Substitutions in a minibinder against a MafI family immunity protein

The target was a MafI family immunity protein from Gammaproteobacteria.

Target sequence: MGNDLAAIEGSLTLLLSLLSSALSWSEAQEVRDFVDVGEYGLALETLVDIVTEEEKSISAEALRLIIELADSMRC

Starting binder sequence: MKSRTEIRDEIFAEASEIVEKDLDAALKEAGSTSPETIRATGERLIADFAKRQGVSPGGSVNRFILQYGLAVSEAARRRIQ

Modelled complex:
Amino acid sequence: MGNDLAAIEGSLTLLLSLLSSALSWSEAQEVRDFVDVGEYGLALETLVDIVTEEEKSISAEALRLIIELADSMRC
Amino acid sequence: MKSRTEIRDEIFAEASEIVEKDLDAALKEAGSTSPETIRATGERLIADFAKRQGVSPGGSVNRFILQYGLAVSEAARRRIQ
């Protein structure tokens, strides 16, 4: 919460773009719905759950961004 | 029947057990617990884990590497505080 919320939203939007080929349309929309209402923690948690449960492959760049987002939201 | 979150939690717990051992051993070898050393060591552990999983640098990351990376981040944060 002590971080720039606009930066967090921008990073989540970038992450969805990086994962556009890995997420189905409905999965991406599920995450975007949380972003749209400002529930950024739930957005990230949902995204991580989907990737893990469905055994999706992601890029190293997406991994770094997920970790950075998780860190920034802990503050 | 396992929920999405339960599956993630199980893999995270397994990763966390490994990470606690890996990070403690690596920090003992480094001889420092400064925040900078802890962060750098964590990044090295993630890269090493990916290599052990057969993933080339910059290659596709699977769910085990993802959860290991998240576990490293959490373990590092705890030690920096």

All structures and changes in binding described here were computed predictions, and none was checked by experiment.

The first trial changed the binder's Gly59 to Ser, in a loop, and Gly69 to Ala, in helix 3. The pair was predicted to be deleterious, so the starting design remained the running best. Ser59, like the glycine, only grazed target residues 58 to 60. Ala69 settled against target Leu63 and Ile67, while binder Leu70 lost its contact with Ile67. The added methyl group may have displaced existing packing, though the serine could also have contributed.

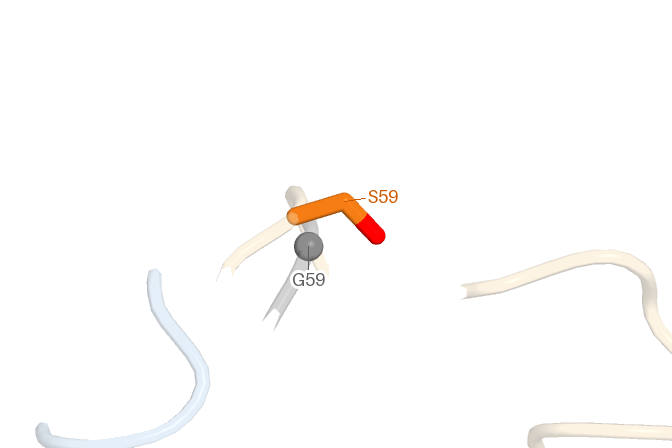
Gly59 to Ser, with no target residue near enough to draw; close-ups show the old side chain in gray, the new in orange and target residues in blue. In every panel, a dashed line is a polar contact in that particular model; the text counts only contacts that most of the models share.

Trial 2 combined Lys51 to Arg, in helix 2, with Ser60 to Asn, in the loop. It was predicted to be beneficial, and both substitutions were carried forward. Position 51 had no steady target contact with either side chain. Ser60 had only brushed target Ser57 and Ile58, whereas the longer asparagine rested against Ile58. That made Asn60 the likelier contributor, although it was not tested alone.

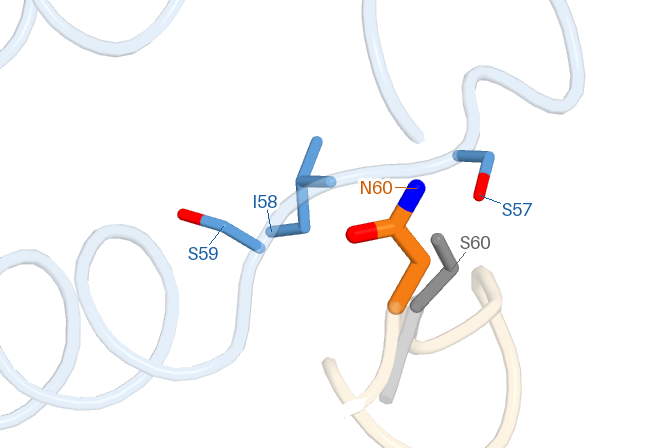
Ser60 to Asn, beside target Ser57, Ile58 and Ser59.

In trial 3, Thr5 to Ser in helix 1 and Glu74 to Asp in helix 3 were together predicted to be neutral, and neither was kept. Thr5's hydrogen bond to target Asp49 dwindled to a marginal contact, and shortening binder residue 74 removed its faint contact with target Arg74. Neither interaction appeared to matter much.

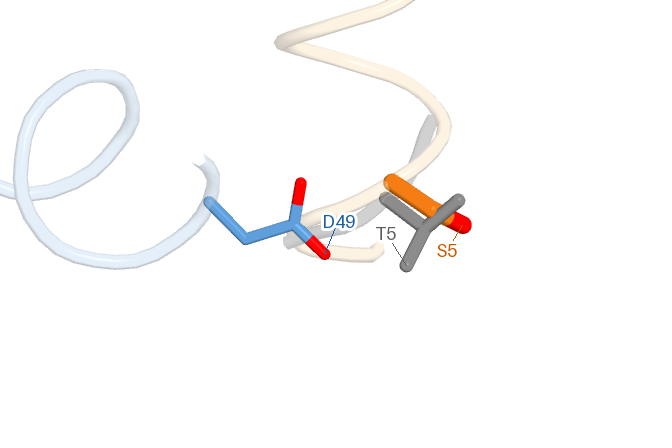
Thr5 to Ser, beside target Asp49.

Trial 4 made Arg4 to Asp in helix 1 and Leu66 to Met in helix 3, a pair predicted to be strongly deleterious. Arg4 had formed a salt bridge with target Glu30 and lain along Asp49, Ile50 and Glu53. Aspartate lost the bridge and put a negative charge beside Glu53, probably causing repulsion. Binder Thr5 and Ile7 also lost their contacts. Leu66 had nestled among target Val51, Leu63 and Ile66; methionine gave up Ile66 and reached Val48 and Thr52.

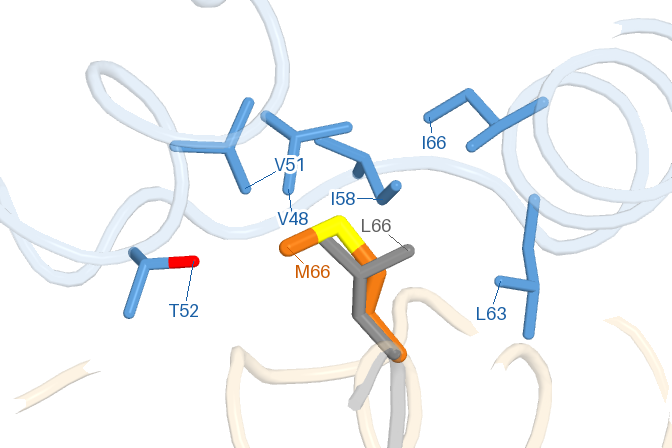
Leu66 to Met, among target Val48, Val51, Thr52, Ile58, Leu63 and Ile66.

Arg8 to Asn in helix 1 and Gln67 to Trp in helix 3 followed in trial 5 and were predicted to be strongly deleterious. Arg8's salt bridges with target Glu45 and Asp49 gave way to a hydrogen bond with Asp49. Tryptophan leaned on target Thr52 without the hydrogen bond that glutamine had made. Binder Arg4 gained a salt bridge with target Glu53, apparently too little to compensate.

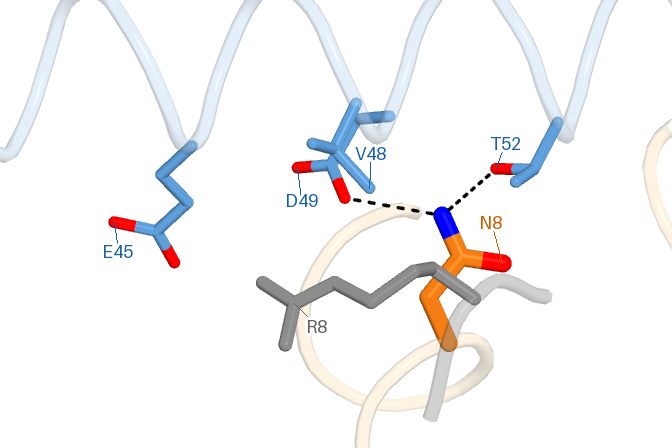
Arg8 to Asn, with target Glu45, Val48, Asp49 and Thr52.

Trial 6 tested two loop substitutions, Ser34 to Asp and Gly59 to Ser. The predicted effect was deleterious. Neither new side chain held a steady target contact, but binder Asn60 came away from target Ile58, while binder Ile46 gained contact with target Ile67. Ser59 had now appeared in two setbacks, which cast suspicion on it without isolating its effect.

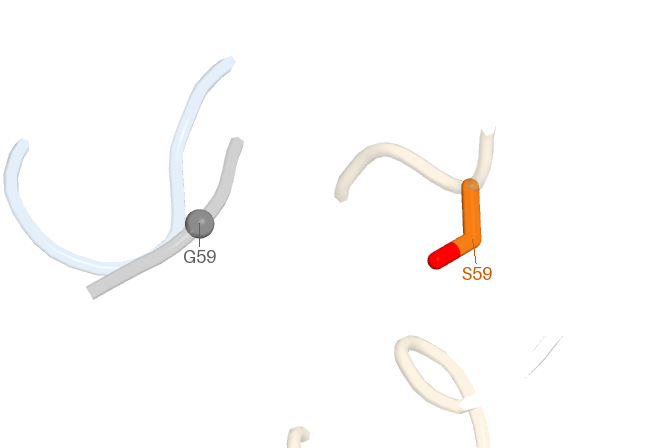
Gly59 to Ser, with the old binder laid onto the new pose and no target residue near enough to draw.

Trial 7 changed Arg63 to Lys and Leu70 to Tyr, both in helix 3, and was predicted to be strongly deleterious. No reliable bound arrangement emerged, so only the old contacts could guide interpretation. Arg63 had hydrogen-bonded to the backbone of target Thr52 and formed a salt bridge with Glu55. Leu70 had sat against target Val48 and Ile67, a nonpolar surface that may have poorly accommodated tyrosine's large ring.

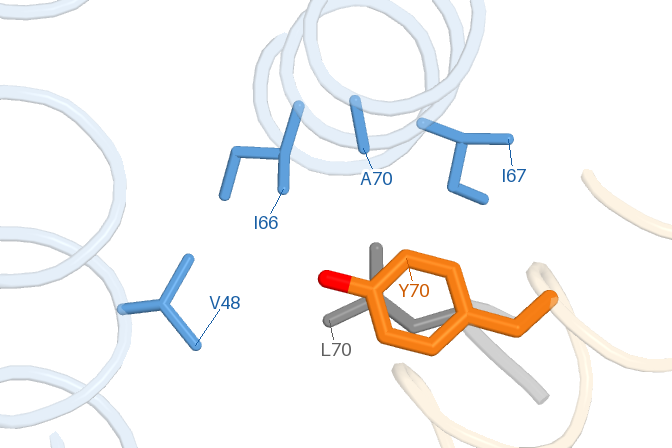
Leu70 to Tyr, with target Val48, Ile66, Ile67 and Ala70.

In trial 8, Arg63 to Lys came with Arg77 to Gln, farther along helix 3. This combination was predicted to be deleterious. Lysine preserved the salt bridge with target Glu55 but lost the bond to Thr52's backbone, a reminder that equal charge does not mean equal hydrogen bonding. Gln77 lost arginine's salt bridge with target Asp71 and its packing against Arg74. Because this setback was milder, Tyr70 had probably added to the damage in trial 7.

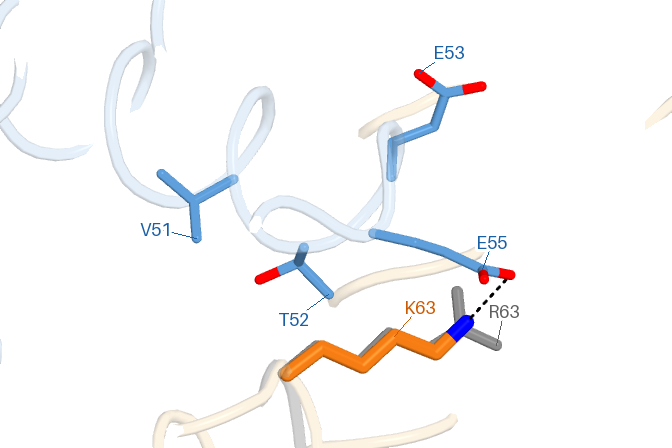
Arg63 to Lys, with target Val51, Thr52, Glu53 and Glu55.

Trial 9 paired Gly59 to Asn with Arg77 to Glu. The prediction was neutral, leaving the running best unchanged. Glu77 made no steady target contact, while Asn59 met target Ile58 and hydrogen-bonded to the backbone of target Ser59. As in trial 6, binder Asn60 left Ile58 and binder Ile46 reached target Ile67, so those shifts alone did not explain that earlier setback. Either Arg77's salt bridge was dispensable or Asn59 offset its loss.

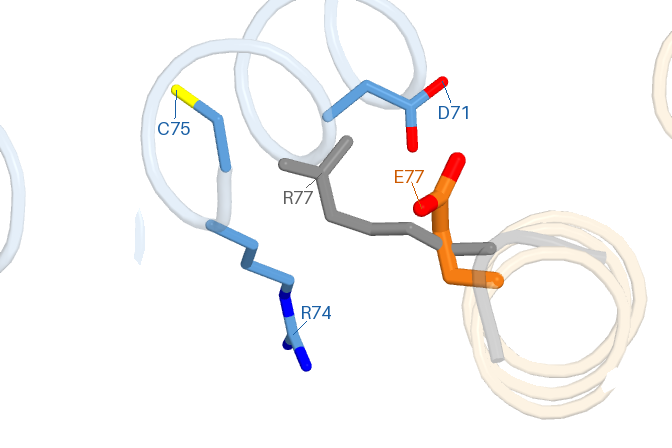
Arg77 to Glu, with target Asp71, Arg74 and Cys75.

Trial 10 made Ile11 to Val and Glu17 to Ala, both in helix 1. They were predicted to be beneficial and joined the running best. Valine, though smaller, fitted against target Thr52, which isoleucine had only skimmed. Position 17 had no steady target contact before or after. Removing a negative charge might have suited this acidic target, but the two effects could not be separated.

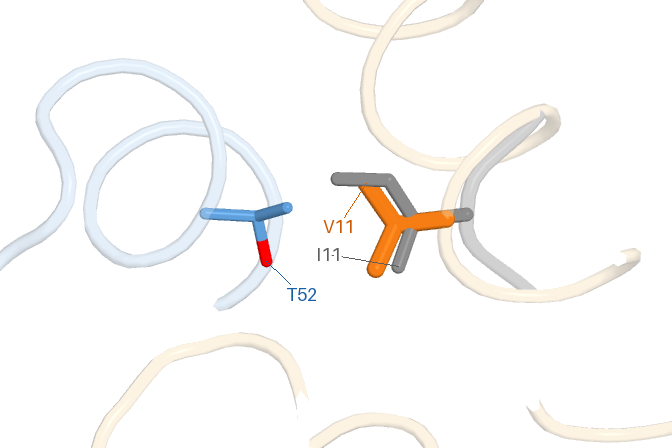
Ile11 to Val, beside target Thr52.

Ile46 to Met in helix 2 and Leu66 to Phe made up trial 11, which was predicted to be strongly deleterious. Position 46 stayed at the fringe of the interface. Phenylalanine kept leucine's partners and added target Val48 and Ile58, and the binder's loop gained contacts too. However, binder Val61 lost target Leu63, and binder Leu70 lost target Val48. The ring may have gained its contacts at the expense of its neighbours' fit.

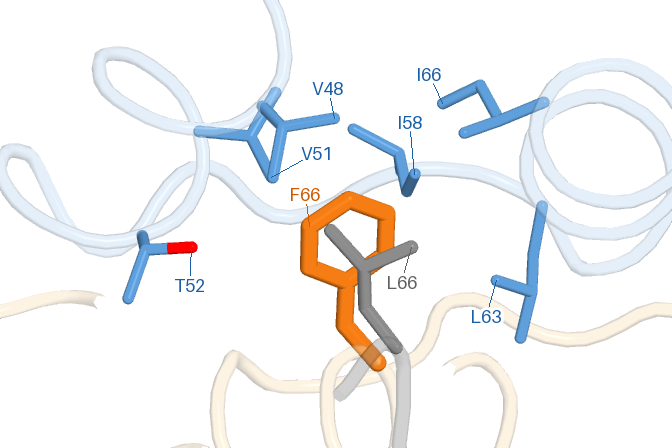
Leu66 to Phe, among target Val48, Val51, Thr52, Ile58, Leu63 and Ile66.

For trial 12, Arg8 to Thr with Leu66 to Ile, the prediction was strongly deleterious. The binder could not be placed on the target with confidence. Threonine lacked the reach and charge for salt bridges with target Glu45 and Asp49, and isoleucine, branching nearer the backbone, may have fitted leucine's site poorly.

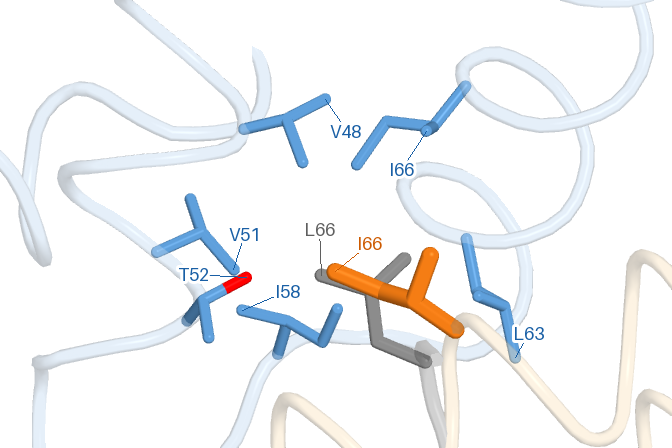
Leu66 to Ile, with target residues including Val51, Leu63 and Ile66.

Trial 13 introduced Val11 to His and Gln67 to Val, together predicted to be strongly deleterious. Histidine maintained contact with target Thr52, but Val67 scarcely reached that residue and could not replace glutamine's hydrogen bond. Binder Ser73 also lost its hydrogen bond to target Asp71. Taken with trial 5, this suggested that position 67 needed a polar partner for Thr52.

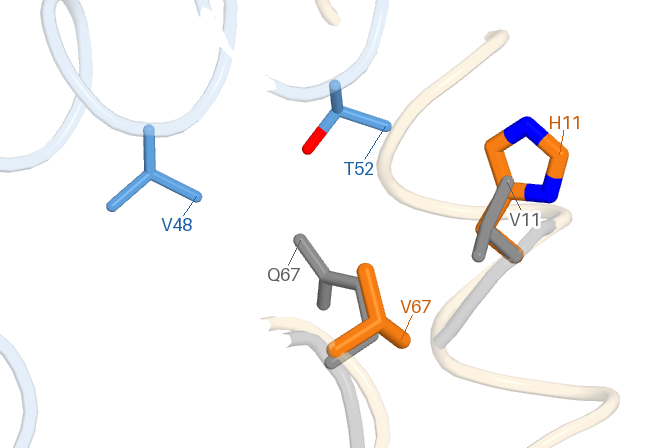
Val11 to His and Gln67 to Val, with target Val48 and Thr52.

In trial 14, Ile7 to Val in helix 1 accompanied Leu70 to Phe. The result was predicted to be strongly deleterious. Val7 retained target Glu53 and added Thr52, while binder Thr5 lost its hydrogen bond. Phe70 kept target Val48 but traded Ile67 for Ile66 and Ala70. As with tyrosine, an aromatic ring seemed a poor match for the space leucine had filled.

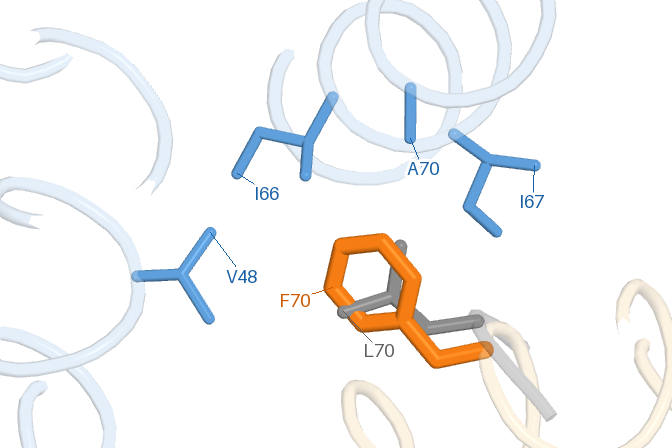
Leu70 to Phe, with target Val48, Ile66, Ile67 and Ala70.

Trial 15 tried Arg8 to Ile and Leu66 to Lys and was predicted to be strongly deleterious. The modelled complex was too uncertain to assign contacts. Both substitutions plausibly mismatched their surroundings, offering a hydrocarbon to the target's acidic Glu45 and Asp49 and a charge to its hydrophobic patch.

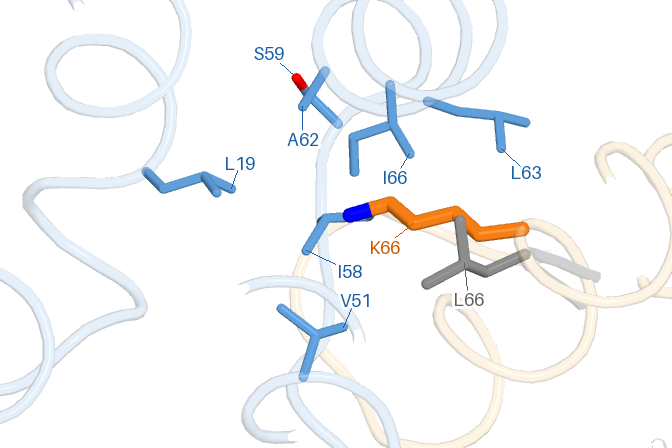
Leu66 to Lys, with the variant laid onto the earlier design's pose, near target residues including Leu19, Val51, Ile58, Leu63 and Ile66.

Arg8 to Leu and the loop substitution Asn62 to Arg, in trial 16, were predicted to be strongly deleterious. Again there was no dependable placement. Asn62 had only brushed target Lys56, where an arginine might have been repelled. Losing Arg8's salt bridges was the more consistent explanation, since every replacement there had accompanied a large setback.

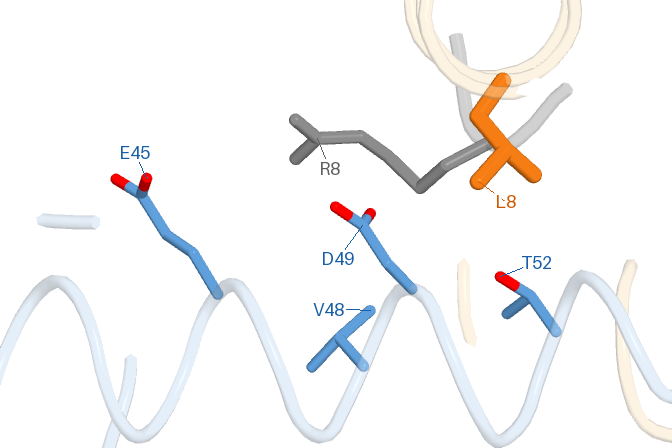
Arg8 to Leu, with target Glu45, Val48, Asp49 and Thr52.

Trial 17 combined Asn60 to Val with Leu66 to Phe. This too was predicted to be strongly deleterious, with no trustworthy bound structure. In the running best, Asn60 hydrogen-bonded to target Ser57 and touched Ile58. Valine's side chain could not make that bond, and phenylalanine may again have crowded the hydrophobic patch.

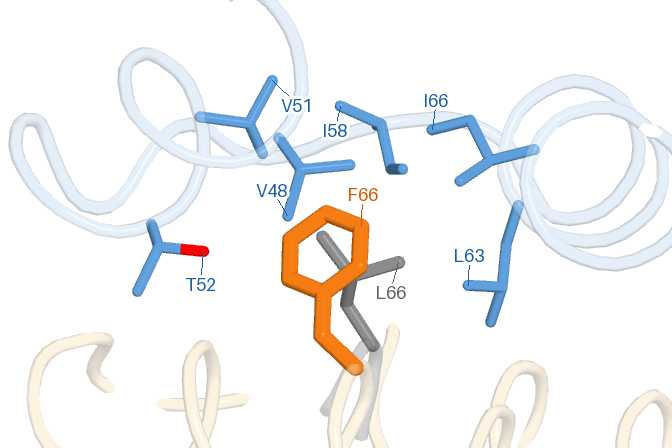
Leu66 to Phe, with target residues including Val51, Ile58, Leu63 and Ile66.

Trial 18 changed Glu29 to Ala in helix 1 and Ala50 to Met in helix 2. The pair was predicted to be beneficial and was kept. Position 29 had no steady target contact either way, while methionine just reached target Ala60 and Leu63. Binder Gly59 gained a backbone-to-backbone hydrogen bond with Ala60. A better seated loop or less negative charge may have helped, but the contacts did not settle which.

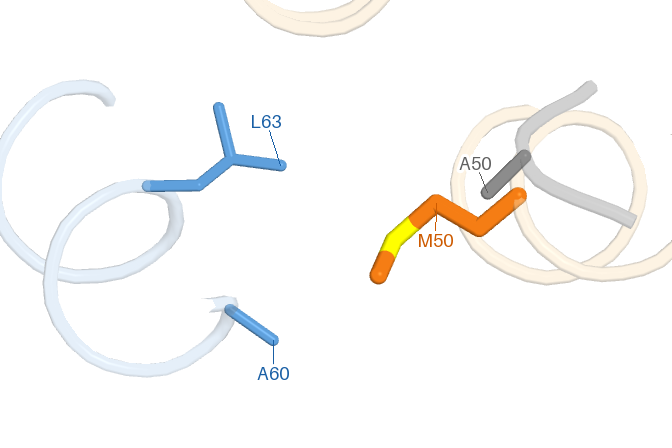
Ala50 to Met, near target Ala60 and Leu63.

The design from trial 18 was the overall best and was predicted to be a large improvement on the start. It carried Ile11 to Val, Glu17 to Ala, Glu29 to Ala, Ala50 to Met, Lys51 to Arg and Ser60 to Asn.

Final binder sequence: MKSRTEIRDEVFAEASAIVEKDLDAALKAAGSTSPETIRATGERLIADFMRRQGVSPGGNVNRFILQYGLAVSEAARRRIQ

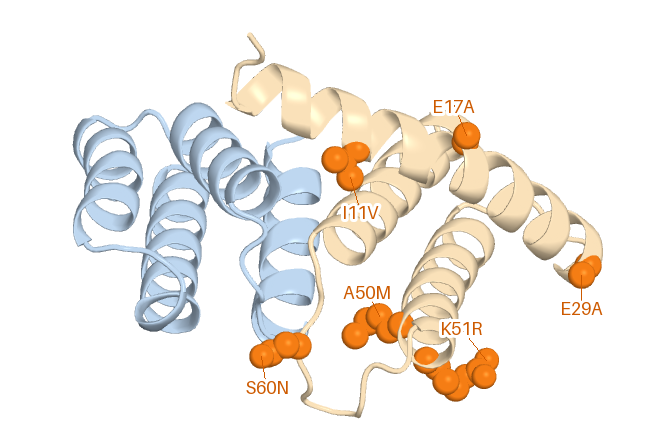
The whole final complex, with the target in pale blue, the binder in pale orange and side chains that differ from the start as orange spheres.

Because substitutions came in pairs, the lessons for single positions remained inferences. The predictions favored arginines at binder positions 4, 8 and 63, facing the target's acidic Glu30, Glu45, Asp49 and Glu55. They favored leucines at binder positions 66 and 70, covering the target's hydrophobic patch of Val48, Val51, Leu63, Ile66 and Ile67, and a hydrogen-bonding Gln67 and compact Val11 beside target Thr52. The preferred binder loop held Gly59, Asn60 and Val61 against target Ser57, Ile58 and Ala60 through hydrogen bonds and packing. The contacts of binder Thr5 and Arg77 appeared more negotiable.

The predictions disfavored designs with an acid at binder position 4, an uncharged residue at 8, serine at 59, lysine at 63, a hydrophobic residue at 67, an aromatic ring at 70 or any tested replacement for Leu66. The predicted gains came from preserving the central contacts while adjusting their edges and, possibly, from shedding negative charge elsewhere on the binder.